# Designing a nanobody against SSC5D

The target is soluble scavenger receptor cysteine-rich domain-containing protein SSC5D: MTTSITETGVLVGSTTRCSGRVEVFHSGQWGTVCDYDWDLSDAEVVCRQLGCREALSAPGDAHFGQGSGVIWLNNVLCGGTESTLMDCQHQGFGIHNCGHQDDAGVVCKHMCTNGKYN

The starting nanobody, numbered sequentially along its chain: QLQLVESGGGLVQAGGSMRLSCAASRNDGYSLTGWHRQAPGKQRELVAKIGSGRYLIADSVKGRFTISRDNTKNTVYLQMNSLKVEDTAVYYCAAQEKSLRYLYWGQGTQVTVSS

All structures and binding effects here, however plausible, are computed rather than measured.

1. Does R101S leave the nanobody's affinity intact? No, predicted affinity drops. In CDR3, R101 forms a salt bridge with target D35 and hydrogen bonds to its backbone. Serine has neither the charge nor the reach, which may be why the mutant finds no reliable placement. The starting design remains the parent sequence.

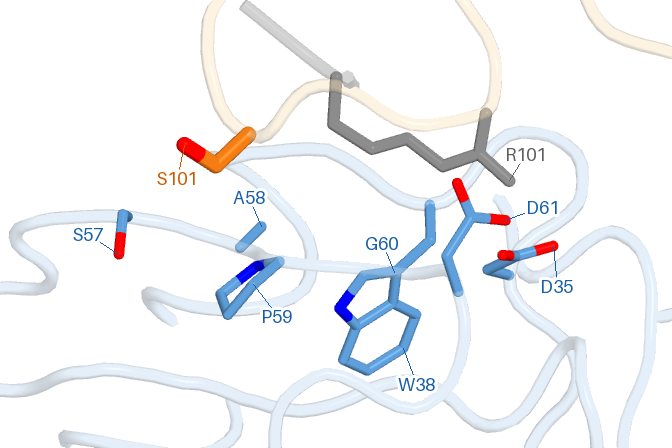
R101S near target D35, W38 and A58, with the old side chain gray, the new one orange and target residues blue. The close-ups each come from a single predicted structure, whose polar contacts are dashed; the description keeps to bonds found in a majority of the models.

2. Does G51S/R54Y/Y55F improve complementarity at the interface? No, modelled binding worsens. In the parent's CDR2, G51 grazes target D37 and L77, R54 hydrogen bonds to target Q89 and rests against H90, and Y55 bonds to Q89 through its backbone. The mutant's position is uncertain, so contacts cannot tell us which change hurts.

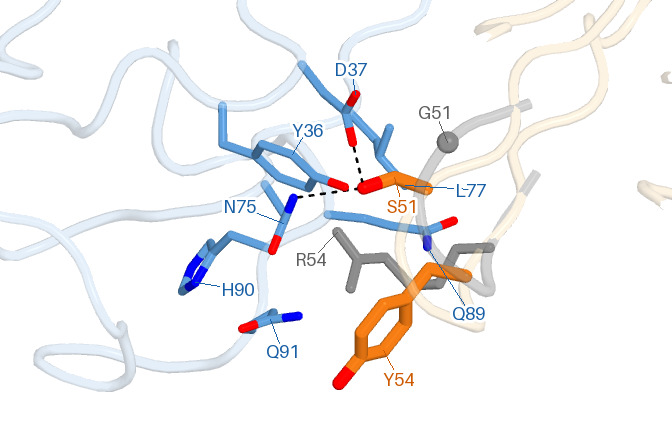
R54Y and G51S near target D37, L77, Q89 and H90.

3. If R54H/Y55N/R101Y were built, would it beat the parent sequence? Probably not; it is predicted to fall short. It replaces both the arginine that meets target Q89 and the one paired with target D35, and no clear binding mode emerges. Losing the salt bridge is a possible cause, though not an isolated one.

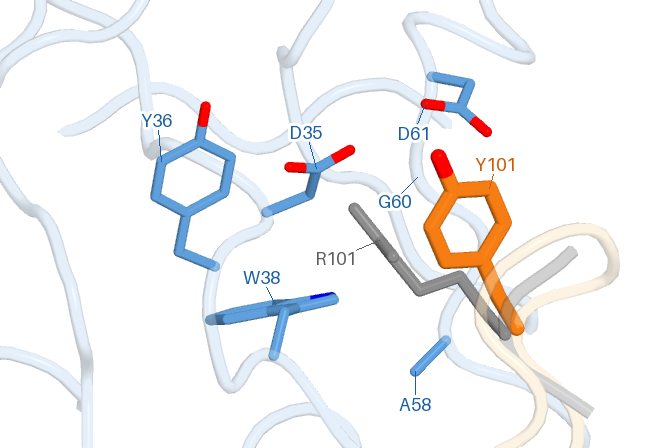
R101Y, overlaid on the parent's pose, near target D35, W38 and A58.

4. Is R54L an improvement over the parent sequence? Yes, a predicted improvement. Leucine gives up the hydrogen bond to target Q89 and lies against both Q89 and H90, while binder S52 gains a backbone hydrogen bond to target Q91. Polar residues have carbon surfaces too, and a compact nonpolar side chain seems to suit these. R54L is carried forward.

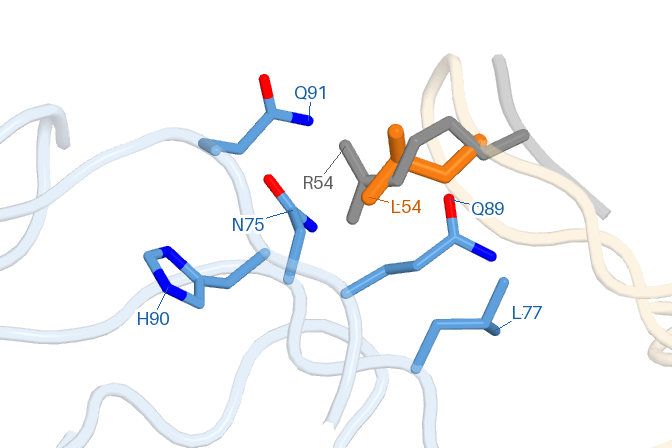
R54L beside target Q89, H90 and Q91.

5. Is binding enhanced by G51W/Q96E/R101L? No, predicted binding is greatly diminished. With no dependable model of the complex, we can only list suspects. Tryptophan may crowd target D37 and L77, which G51 just brushes. Glutamate brings a negative charge to where Q96 touches target D39 and bonds to the W38 backbone, and leucine cannot keep the salt bridge to target D35.

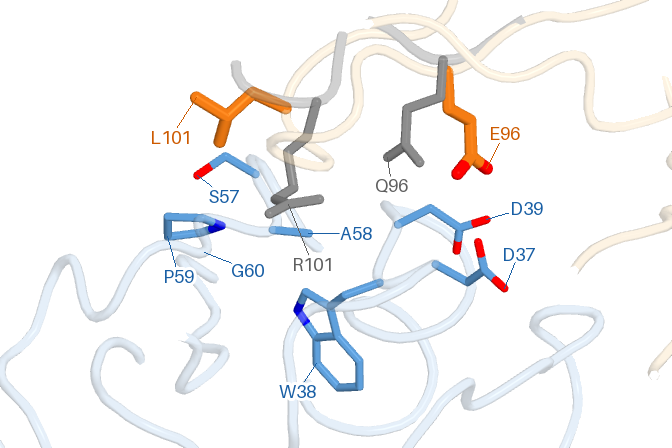
R101L and Q96E, overlaid on the parent's pose, near target W38, D39 and A58.

6. Does G53I/Y55T leave affinity intact? In fact, predicted affinity increases. Binder G53 has no stable contact, whereas isoleucine reaches target N75 and Q91. T55 keeps the backbone bond to target Q89, which needs no aromatic ring. Binder R101 adds bonds to the target backbone at W38 and A58, while S52 loses its bond to Q91. The new packing plausibly helps, but the changes are tested only together, and both are kept.

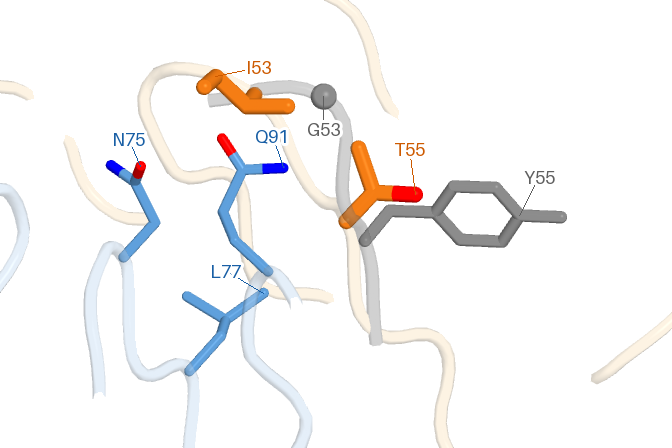
Y55T and G53I near target N75, L77 and Q91.

7. Does L54I improve the fit to the target? No, computed binding worsens. Isoleucine still covers target Q89 and H90 and adds L77, and binder L56 now meets Q89 too, but T55 loses its backbone bond to that residue. Branching closer to the main chain may shift CDR2, costing a bond that extra packing does not repay.

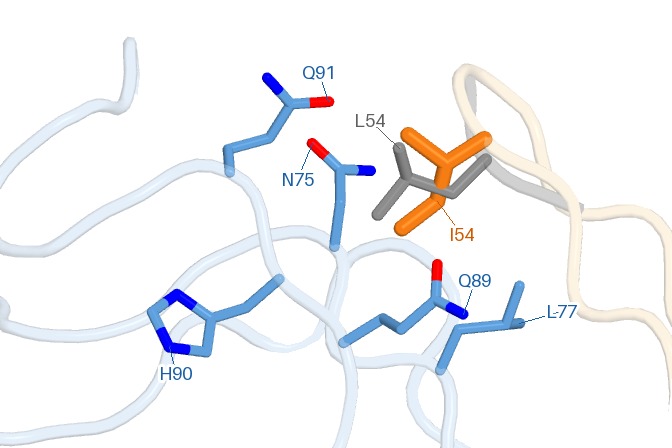
L54I beside target L77, Q89 and H90.

8. Assuming T55A/R101Q/Y102E were built, would it outdo the parent sequence? Probably not; they are predicted to be about even. A55 preserves the backbone bond to target Q89. Q101 loses the salt bridge to target D35, but settles against L40, S57 and A58 and bonds to the L40 backbone, perhaps in compensation. Y102 only grazes target L56, and E102 makes no lasting contact. The parent sequence stays.

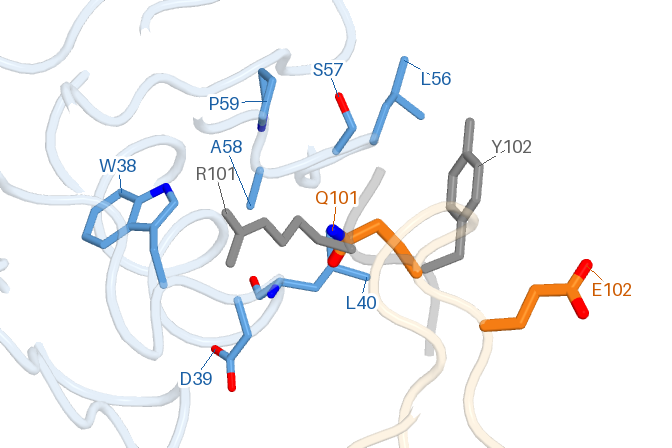
R101Q and Y102E near target L40, L56, S57 and A58.

9. Is T55V/L56S/R101L an improvement? No, it is a large predicted step backward, and the mutant cannot be placed with confidence. Serine would shrink the hydrophobic contact between binder L56 and target L77. Leucine at 101 offers none of the side-chain hydrogen bonding of arginine or glutamine. Either loss could matter, and T55V cannot be excluded.

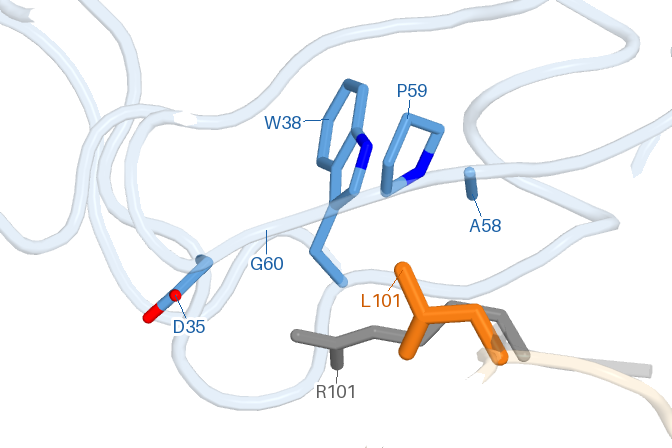
R101L near target D35, W38 and A58.

10. Is binding enhanced by Q96Y/K98R/R101E? Yes, it is predicted to be. Y96 trades glutamine's bond to the target W38 backbone for one to the A58 backbone, and spreads over D39, L40 and A58. Where K98 has no steady partner, R98 pairs with target D35, bonds to its backbone and lies along A58, P59 and G60. E101 simply touches target S57. The salt bridge has thus moved within CDR3, which probably makes R101 dispensable. All three changes join the parent sequence.

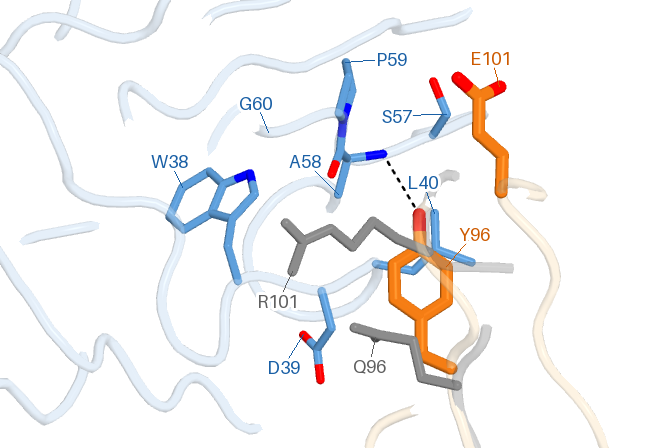
R101E and Q96Y near target D39, L40, S57 and A58.

11. Does Y96N preserve affinity? No, modelled affinity drops. Asparagine hydrogen bonds to target D39 but loses the ring's packing and the bond to A58. Binder R98 also loses its backbone bond to target D35 and its packing against D35 and A58. Tyrosine appears both to cover the target and to support that arginine.

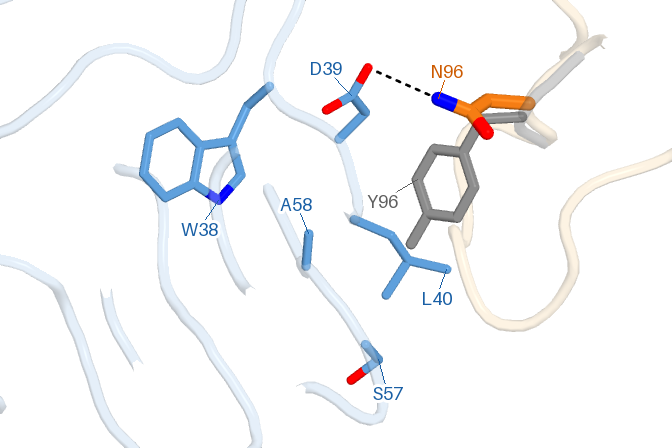
Y96N beside target D39, L40 and A58.

12. Does L32V improve complementarity? Yes, predicted binding improves. In CDR1, L32 makes no consistent contact, yet the smaller valine nestles against target D37 and L77. Binder S31 gains a hydrogen bond to target D37 and binder K49 one to target S41, while binder S52 loses one to target N75. The shorter side chain may let the surfaces settle closer. L32V is kept.

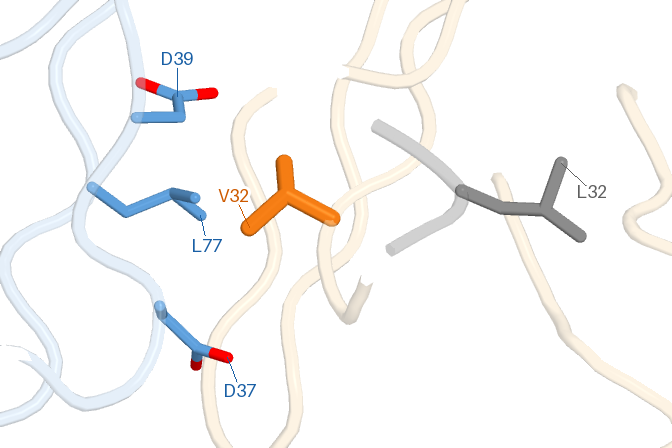
L32V, with the old binder overlaid on the new pose, near target D37, D39 and L77.

13. If K49F were made, would it beat the parent sequence? Probably not; it is expected to fall far short. In CDR2, K49 forms a salt bridge with target D39, hydrogen bonds to S41 and the C78 backbone, and leans on L77. Phenylalanine could offer packing but none of the polar bonds, a likely reason no convincing complex emerges.

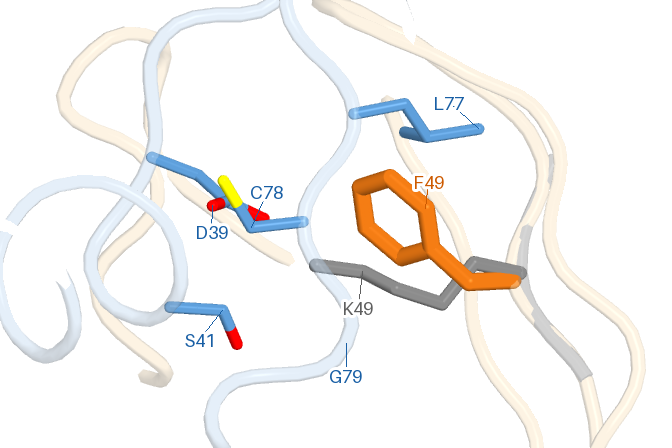
K49F, overlaid on the parent's pose, near target D39, S41, L77 and C78.

14. Is K49S an improvement over the parent sequence? No, it is a long step backward in predicted binding, again without a reliable placement. Serine is small and polar, so bulk alone is unlikely to explain both results at this position. The site seems to need lysine's charge and its reach to target D39, S41 and C78.

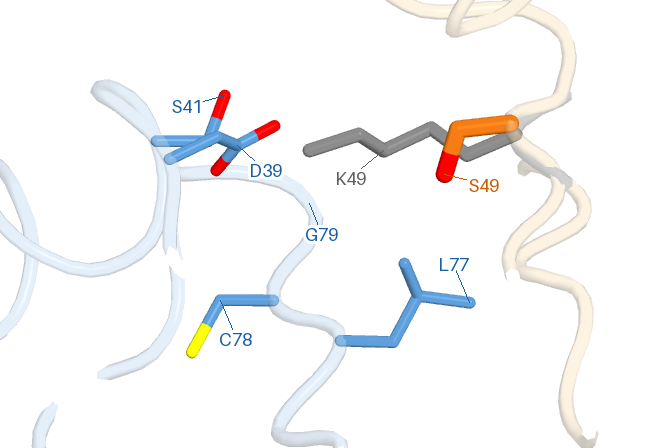
K49S, overlaid on the parent's pose, near target D39, S41 and C78.

15. Does L56P/L103R enhance binding? No, computed binding is sharply diminished. Binder L56 now only skims target L77, C78, G79 and Q89, and L103 in CDR3 has no regular partner, so these contacts do not explain the loss. Proline could distort CDR2, or arginine could unsettle CDR3, but the modelled complex is too uncertain to say.

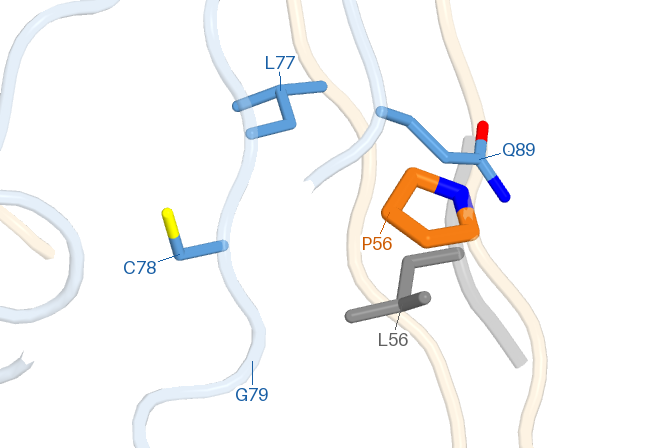
L56P near target L77, C78, G79 and Q89.

16. Does S52Y/L54D/Y96I leave affinity intact? No, predicted affinity drops steeply, and no trustworthy pose remains. In the parent, S52 bonds to target D37 through both side chain and backbone, L54 covers target Q89 and H90, and Y96 covers target D39 and L40. Crowding at 52, a poorly accommodated charge at 54 and the missing ring at 96 could all contribute.

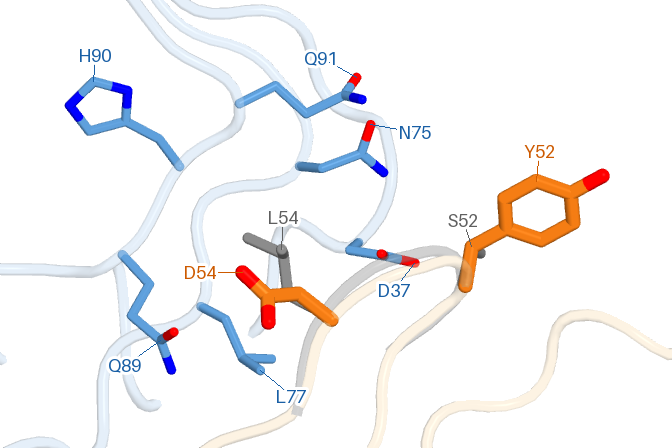
L54D and S52Y, overlaid on the parent's pose, near target D37, Q89 and H90.

The best design is the mutant from step 12, which carries L32V/G53I/R54L/Y55T/Q96Y/K98R/R101E. It is predicted to bind far better than the start, through a confidently modelled interface.

Its sequence is: QLQLVESGGGLVQAGGSMRLSCAASRNDGYSVTGWHRQAPGKQRELVAKIGSILTLIADSVKGRFTISRDNTKNTVYLQMNSLKVEDTAVYYCAAYERSLEYLYWGQGTQVTVSS

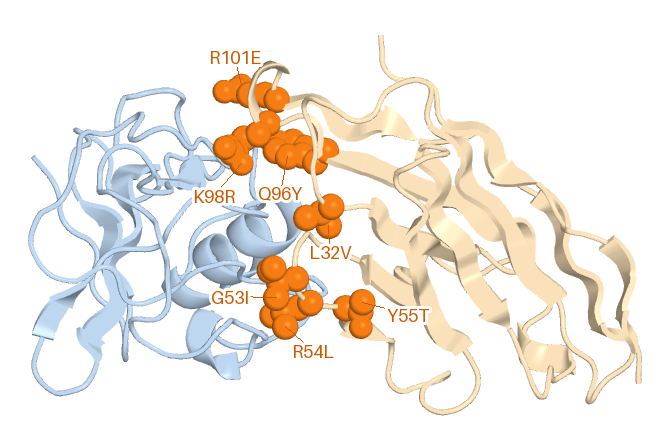
The final complex, with the target pale blue, the binder pale orange and side chains that differ from the start as orange spheres.

What does this target want from a binder? The predictions favor long, positive side chains facing its acidic loop: lysine at binder position 49 for target D39, and a CDR3 arginine for target D35, supplied from position 98 in the best design. Between those aspartates, target D37 takes hydrogen bonds from the binder's small S31 and S52.

Around these polar contacts, the models favor well-fitted packing: valine at 32 against target D37 and L77, isoleucine at 53 against N75 and Q91, leucine at 54 against Q89 and H90, and tyrosine at 96 over D39 and L40. Binder position 55 holds target Q89 through its backbone and appears to tolerate several side chains.

The predictions argue against replacing K49 with a neutral residue, swapping the ring at 96 for a small polar group, or branching near the backbone at 54. They also disfavor removing the partner of target D35 without making new contacts. Bulk at 51 or 52, acids at 54 or 96 and proline at 56 deserve caution, although each is tested only alongside other changes.